The target is a DUF6894 domain-containing protein from Bradyrhizobium.

Target sequence: MPRYYFDTSDNEKFVPDDVGVEIASFEDVKREASRAMADFAKDVLPGSVVRTLAIVVRDGGGPVLRVGLRFEIEHAAVR

Starting nanobody, numbered sequentially like the target: QVQLQESGGGLVQAGGSLRLSCAASGRTSSDDDMGWFRQAPGKEREFVAAVLGGVDGTYYADSVKGRFTISRDNAKNTVFLQMNSLKPEDTAVYYCAGQSADNDFLRPEAWEYWGKGTQVTVSS

The predicted pose of the binder on its target:
Amino acid sequence: MPRYYFDTSDNEKFVPDDVGVEIASFEDVKREASRAMADFAKDVLPGSVVRTLAIVVRDGGGPVLRVGLRFEIEHAAVR
Amino acid sequence: QVQLQESGGGLVQAGGSLRLSCAASGRTSSDDDMGWFRQAPGKEREFVAAVLGGVDGTYYADSVKGRFTISRDNAKNTVFLQMNSLKPEDTAVYYCAGQSADNDFLRPEAWEYWGKGTQVTVSS
Repeated sequence: MPRYYFDTSDNEKFVPDDVGVEIASFEDVKREASRAMADFAKDVLPGSVVRTLAIVVRDGGGPVLRVGLRFEIEHAAVR
Repeated sequence: QVQLQESGGGLVQAGGSLRLSCAASGRTSSDDDMGWFRQAPGKEREFVAAVLGGVDGTYYADSVKGRFTISRDNAKNTVFLQMNSLKPEDTAVYYCAGQSADNDFLRPEAWEYWGKGTQVTVSS
């Protein structure tokens, strides 16, 4: 099975994945990236007002997919 | 329309160095993804290095890590590839490519605009 690496970015703090995980299909890669983003957001968003998160998925041939999340708490009045 | 022009290729002995440049013109953004790819005769185009838009960082193929460095000069709309400790296996046509950071797919076939390529030949 191909091995994929999930690097995370939190505003500008970049953390490479040195371990990786074997995943059989690209559809499963997309699902795992979405799950990883949900878990990442759960860990870092509480207490945040504005946050930009990204996960970049790599395989042996380089980057293959990017998942991003922009989080913002807005007041009722427009900025 | 974005136009990319590579330069800096040539013939070099193994162990030598080259610096490739990629000048972008047309509608580009400093947030675009920019990358280098290469294709040797009879092989598929492969990823070499990229700088992804925003704060995603820089990426390298395992075969070039520690030897190649990608950098970007946004004031000049130019991306560079410094290639050190060159090996005969690095012989290829090197292509610069770019895309909007809104494009989530990063495999070579997903990149939106490409240069014409520059030949790098490393002799033993």

All structures and binding effects here come from computation, and none has been measured.

## Design 1: S100L and F105W

With S100L and F105W, the predicted grip on the target is about as tight as before. Both replacements are in CDR3. Leu100, like the serine, only grazes target Arg66, while Trp105 keeps the phenylalanine's packing on target Phe26 but loses Leu65. Contacts gained elsewhere, including a salt bridge from binder Asp104 to target Arg66, may compensate. The starting nanobody remains the baseline.

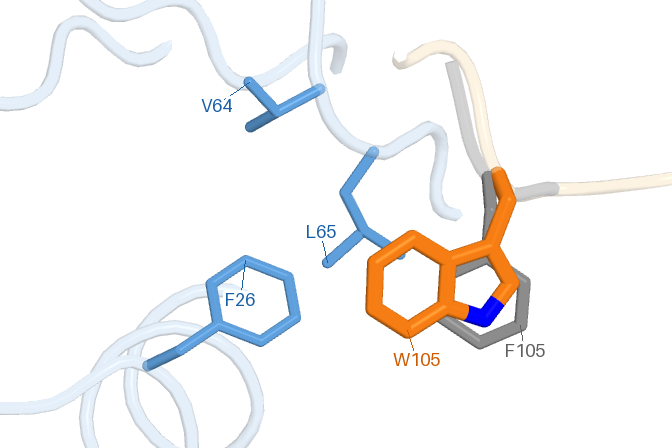
F105W beside target Phe26, Val64 and Leu65, with the old side chain gray, the new one orange and target residues blue. Dashes in these pictures mark polar contacts in a single prediction; the text goes by what most predictions agree on, which may be fewer bonds.

## Design 2: L106I

Carrying L106I, the binder is predicted to bind far worse than the baseline. Leu106 in CDR3 packs against target Pro63, Val64, Leu65 and Arg66, and forms a backbone-to-backbone hydrogen bond with Val64. The isoleucine variant has no reliable pose. Since both side chains are hydrophobic and equal in size, shape probably matters here.

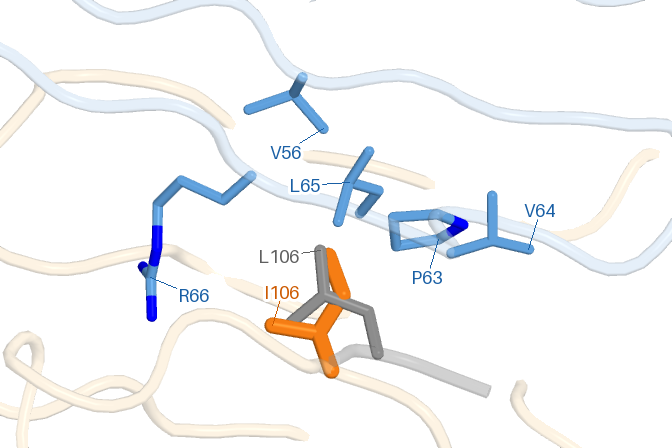
L106I with target Val56 and Pro63 through Arg66.

## Design 3: V55Y and R107W

V55Y with R107W is worth a look, as the pair hardly moves predicted binding. In CDR2, Val55 only brushes target Ser9, whereas Tyr55 makes a backbone hydrogen bond to it and packs on Asn11 and Glu12. In CDR3, Trp107 gives up the arginine's salt bridge to target Asp59, keeps Val64 and adds Phe26. Gains and losses may cancel, and neither replacement is kept.

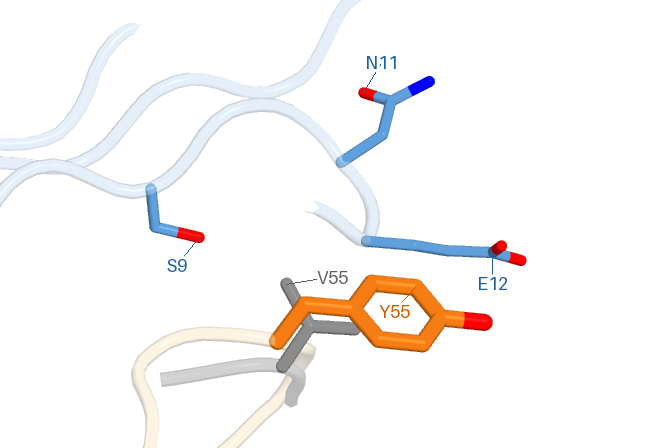
V55Y with target Ser9, Asn11 and Glu12.

## Design 4: D56P

Introducing D56P raises predicted binding. Asp56 in CDR2 makes only glancing contact with target Ser9 and Phe14, while proline packs on Ser9 and Glu12. It may also help by stiffening the loop and removing a negative charge near that glutamate. This becomes the baseline.

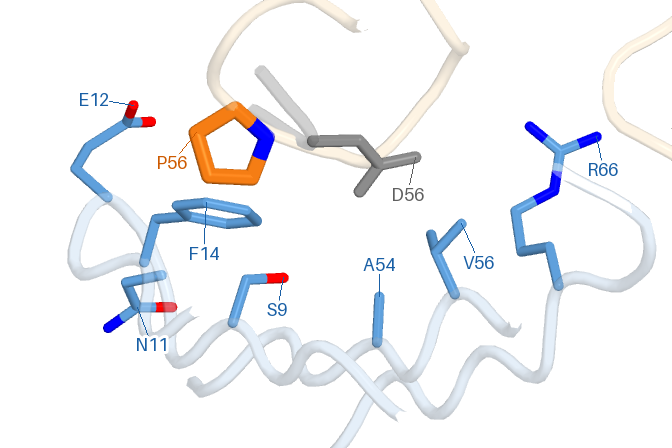
D56P with target residues including Ser9, Glu12 and Phe14.

## Design 5: P56Y

Should P56Y be adopted, the target is expected to be held more weakly. Tyrosine leaves target Ser9 and Glu12 for Ala54, Val56, Arg66 and Gly68, hydrogen bonding to the Gly68 backbone. Meanwhile, binder Gly53 loses its backbone hydrogen bond to target Arg66, and binder Val55 comes off target Val56. The new contacts apparently cost CDR2 its existing fit, so proline stays.

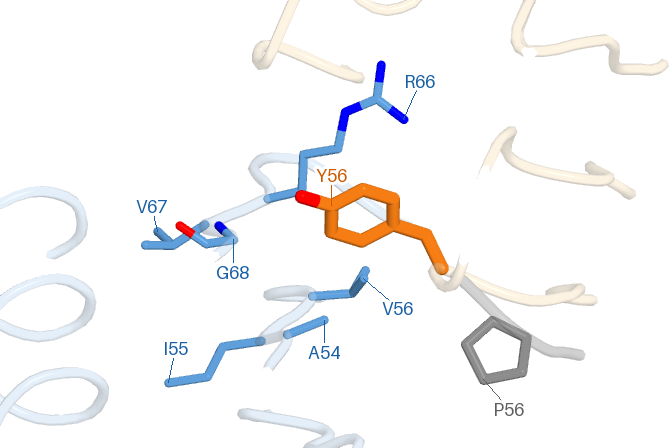
P56Y with target Ala54, Val56, Arg66 and Gly68, the old binder laid onto the new pose.

## Design 6: T58P and D104E

Once T58P and D104E are introduced, the predicted interaction strengthens. Position 58 in CDR2 has no stable target contact as either residue. In CDR3, Glu104 keeps the backbone-to-backbone hydrogen bond with target Arg66 and shifts its packing from Arg66 to Leu65. Binder Tyr59 also gains packing and a hydrogen bond with target Asp7. Loop stiffening or glutamate's longer reach could be responsible, but the two cannot be separated. Both enter the baseline.

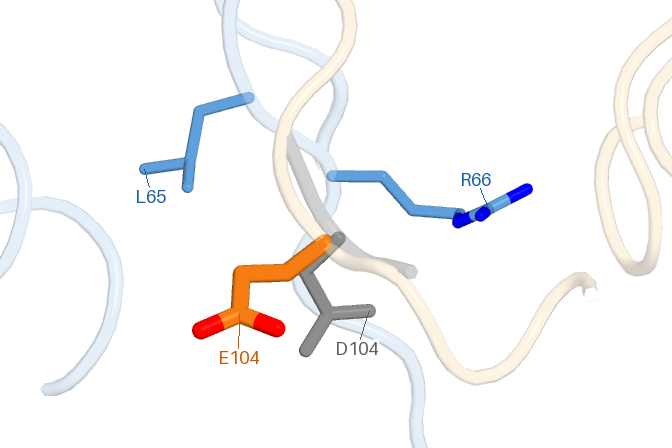
D104E with target Leu65 and Arg66.

## Design 7: P56F and Y59M

The P56F and Y59M variant's modelled grip is about the same as the baseline's. Phe56 makes a backbone hydrogen bond to target Ser9 and packs on Glu12 and Lys13. Met59, also in CDR2, loses the tyrosine's contacts with target Asp7 but still covers Phe14, Val56, Arg58 and Pro63, suggesting a flexible hydrophobic chain can do much of the ring's job. The baseline stands.

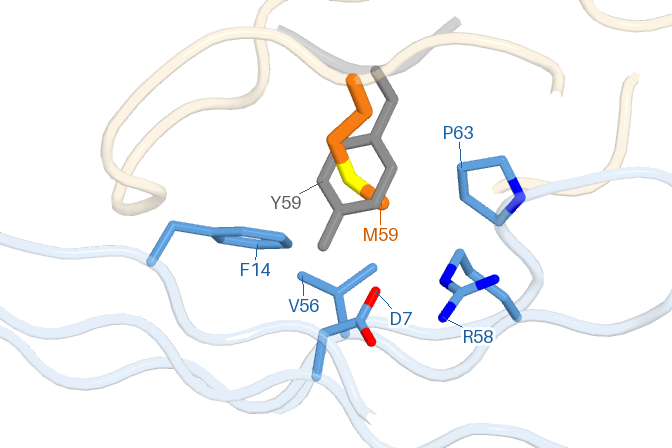
Y59M with target Asp7, Phe14, Val56, Arg58 and Pro63.

## Design 8: Y59R

Carrying Y59R, the binder is expected to bind worse than the baseline. Arginine forms a salt bridge with target Asp7 and still touches Phe14, but loses Val56, Arg58 and Pro63. Broad packing seems more valuable here than one charge pair, so tyrosine stays.

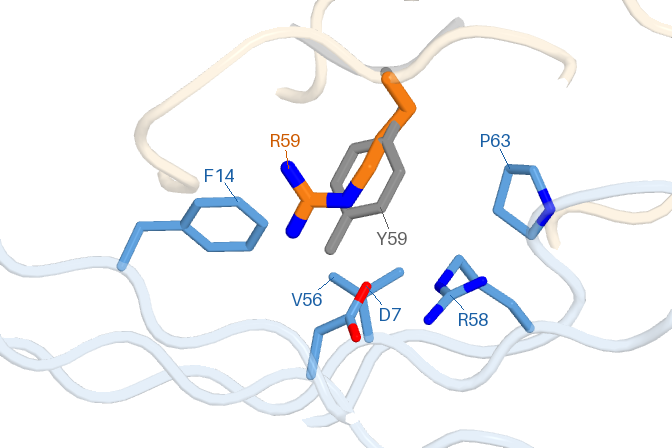
Y59R with target Asp7, Phe14, Val56, Arg58 and Pro63.

## Design 9: L106A

L106A is worth a look, as it severely impairs predicted binding. Alanine, probably too short to fill the leucine's place, makes no lasting target contact. Binder Glu104 also comes off target Leu65, and binder Lys65 ends up near the like-charged target Arg58. Leucine stays.

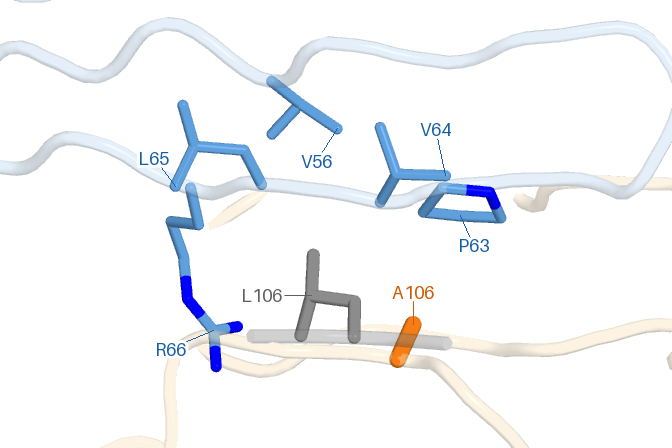
L106A with target Val56 and Pro63 through Arg66.

## Design 10: D33G and R107K

Introducing D33G and R107K sharply lowers predicted binding. Asp33 in CDR1 forms a salt bridge with target Arg66, which glycine cannot do. Lys107 retains the packing that Arg107 makes on target Phe26 and Val64 in this baseline, but misses Asp59 despite its positive charge. Two salt bridges go at once, so their shares are unclear, and neither replacement is kept.

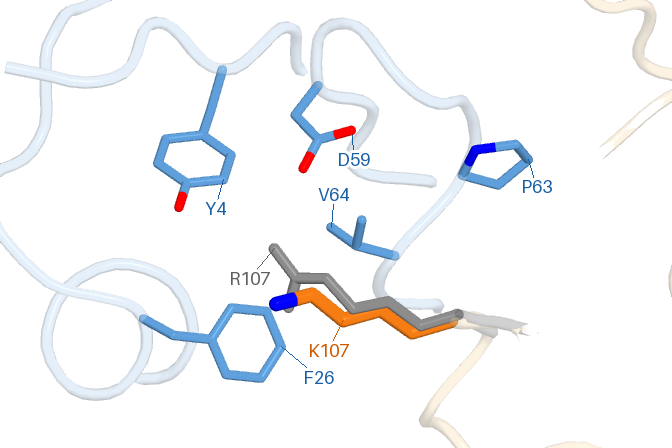
R107K with target residues including Phe26, Asp59 and Val64.

## Design 11: G53S

Should G53S be adopted, the target is predicted to be held about equally tightly. This CDR2 position hydrogen bonds to target Arg66 through its backbone, and serine does the same. There seems to be room for a small side chain but no reward for it, so glycine stays.

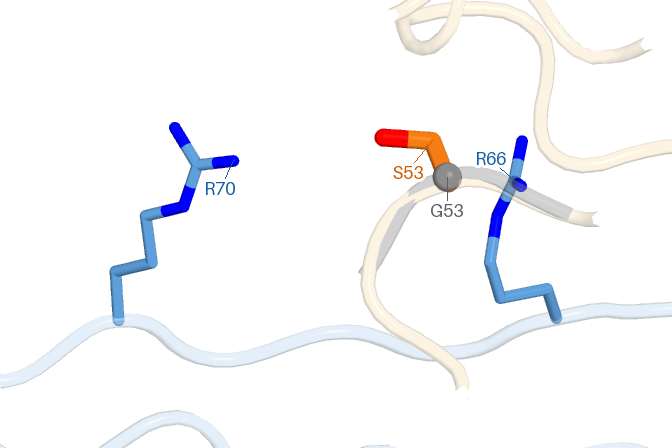
G53S with target Arg66 and Arg70.

## Design 12: L106N

Once L106N is introduced, the predicted interaction weakens greatly. Asparagine only skims target Pro63 and Val64. Binder Phe105 picks up target Pro63 and Arg66, but binder Tyr59 loses target Asp7 and binder Ala101 loses its backbone hydrogen bond to Arg66. A polar amide of roughly leucine's size apparently suits this largely nonpolar patch poorly, and it is dropped.

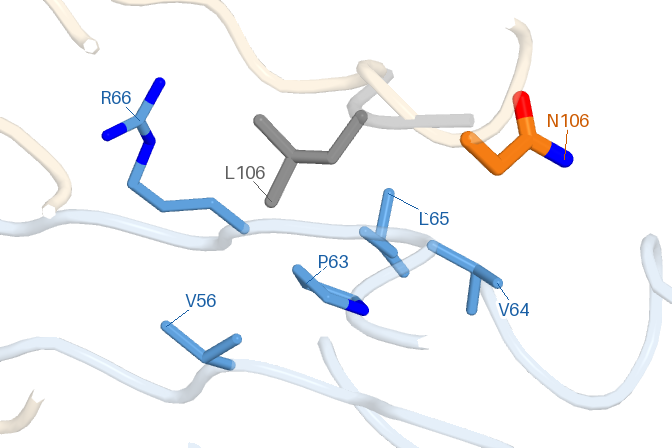
L106N with target Val56 and Pro63 through Arg66.

## Design 13: D33W and R107G

With D33W and R107G, the predicted grip is far looser than the baseline's. No dependable pose emerges, so the new contacts are unknown. Neither tryptophan nor glycine can supply the old salt bridges to target Arg66 and Asp59, and glycine has no side chain to pack on Phe26 and Val64. Both are dropped.

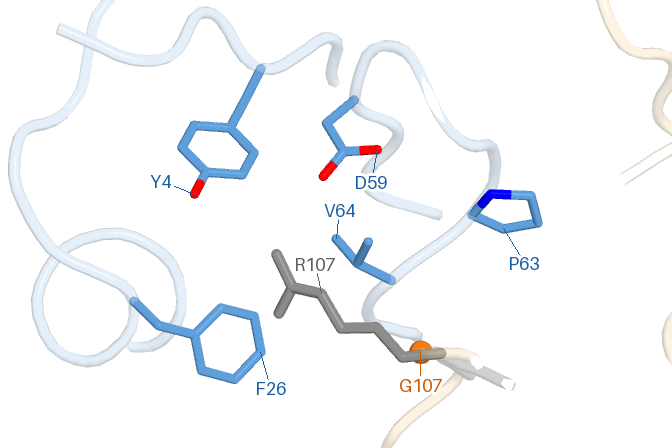
R107G with target residues including Phe26, Asp59 and Val64.

## Design 14: D33S and R107S

Carrying D33S and R107S, the binder is predicted to bind worse than the baseline. Ser33 just grazes target Arg66, and Ser107 just grazes Pro63 and Val64. Both salt bridges vanish, as does binder Asn103's backbone hydrogen bond to Arg66. The drop is smaller than in designs 10 and 13, for reasons the contacts leave unclear. The baseline stands.

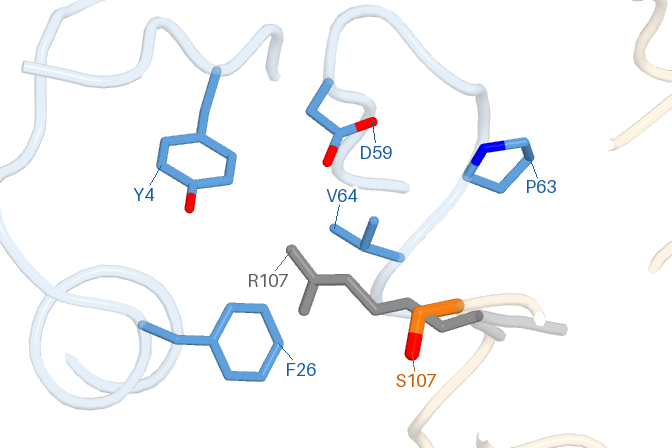
R107S with target residues including Asp59, Pro63 and Val64.

## Design 15: S100W

S100W is worth a look, as it impairs predicted binding. Serine and tryptophan both make only marginal contact with target Arg66, so the contacts do not explain the loss. Leucine was tolerated alongside F105W, but the larger ring may disturb CDR3. Serine stays.

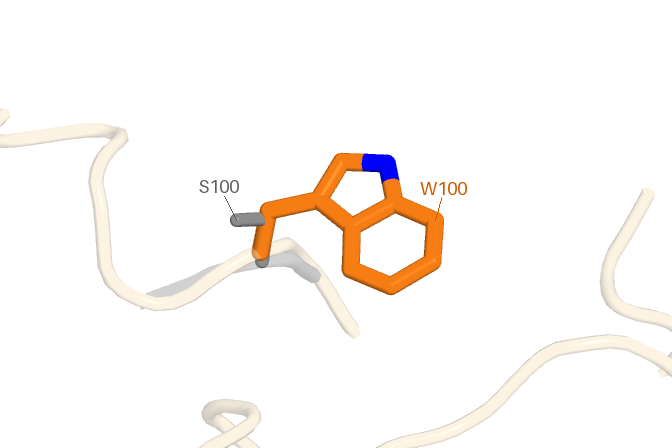
S100W, with no target residue close enough to draw.

## Design 16: S100D and L106T

Introducing S100D and L106T lowers predicted binding steeply, and no trustworthy pose remains. Threonine is smaller and more polar than leucine and branches near the backbone like isoleucine. Earlier results make it the likelier cause, though the added charge at 100 may contribute. Neither is kept.

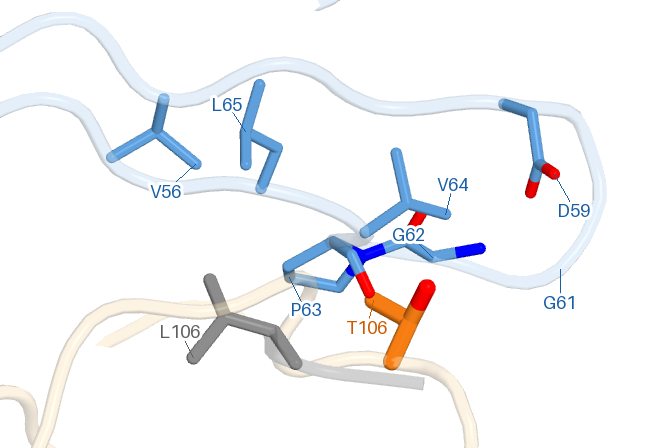
L106T with target residues including Pro63, Val64 and Leu65, the variant laid onto the earlier design's pose.

## Design 17: E104L

Should E104L be adopted, the target is expected to be held more weakly. The backbone pairing with target Arg66 survives, but leucine loses the packing on Leu65, and binder Tyr59 stops packing on target Asp7. An acidic side chain may suit the neighborhood of Arg66 better, so glutamate stays.

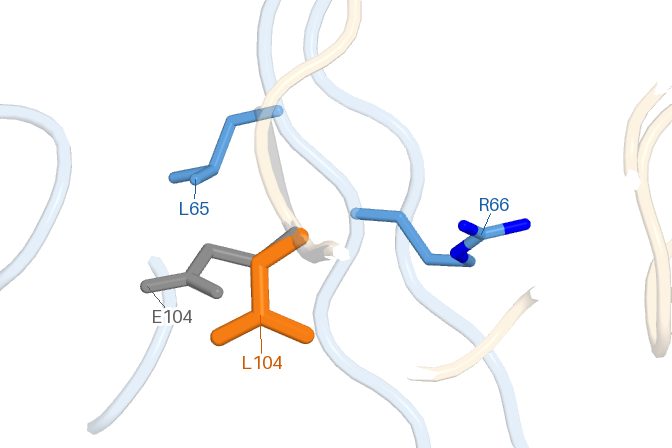
E104L with target Leu65 and Arg66.

## Design 18: L52S and A101G

Once L52S and A101G are introduced, the predicted interaction weakens drastically, with no reliable pose. In the baseline, Leu52 in CDR2 packs on target Val56, and Ala101 in CDR3 makes a backbone hydrogen bond to target Arg66. Serine removes hydrophobic bulk and glycine may loosen the loop, so either could be responsible. Neither is kept.

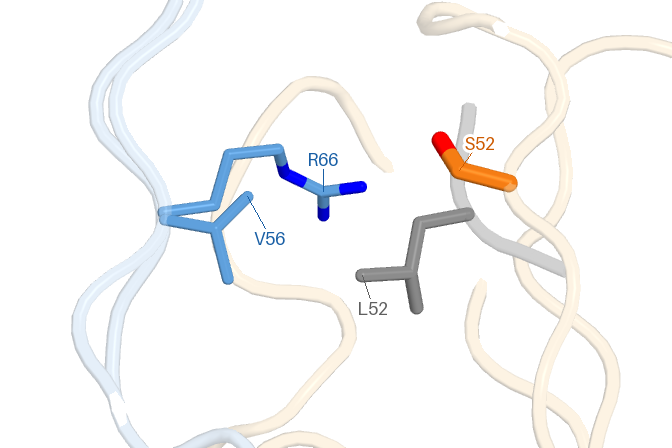
L52S with target Val56 and Arg66, the variant laid onto the earlier design's pose.

## What the predictions favor

The best overall is design 6, carrying D56P, T58P and D104E. It has a confidently modelled interface and is predicted to bind far better than the starting nanobody.

Final sequence: QVQLQESGGGLVQAGGSLRLSCAASGRTSSDDDMGWFRQAPGKEREFVAAVLGGVPGPYYADSVKGRFTISRDNAKNTVFLQMNSLKPEDTAVYYCAGQSADNEFLRPEAWEYWGKGTQVTVSS

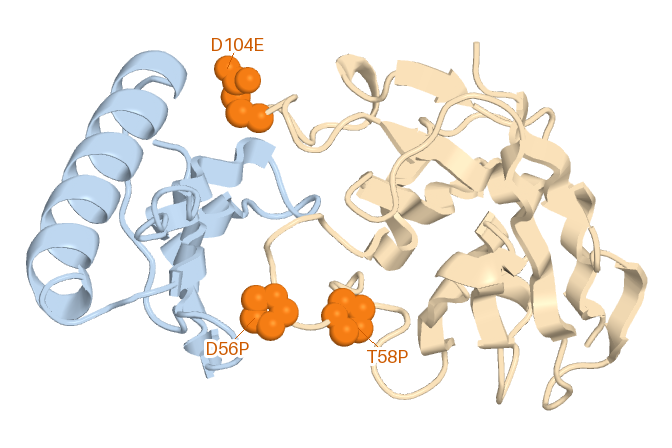
The final complex, with the target pale blue, the binder pale orange and side chains that differ from the start as orange spheres.

The predictions favor a binder built around the target's Pro63 to Arg66 stretch. Binder position 106 needs leucine there, since shorter, polar and differently branched substitutes all fare much worse. Target Arg66 takes a salt bridge from binder Asp33 and backbone hydrogen bonds from binder positions 53, 101, 103 and 104, with glutamate preferred to leucine at 104.

Around that core, the models favor an aromatic at binder 105 against target Phe26, and tyrosine or perhaps methionine at 59 across target Phe14, Val56 and Pro63. Proline suits binder 56, and Pro58 is worth keeping with Glu104. Binder Leu52, Ala101, Asp33 and Arg107 are best retained, though they were only changed in pairs, and tryptophan at 107 is tolerated alongside Tyr55.

Avoid tryptophan at binder 100, tyrosine at 56, trading the packing at 59 for a charge pair, and removing the salt bridges at 33 and 107 together.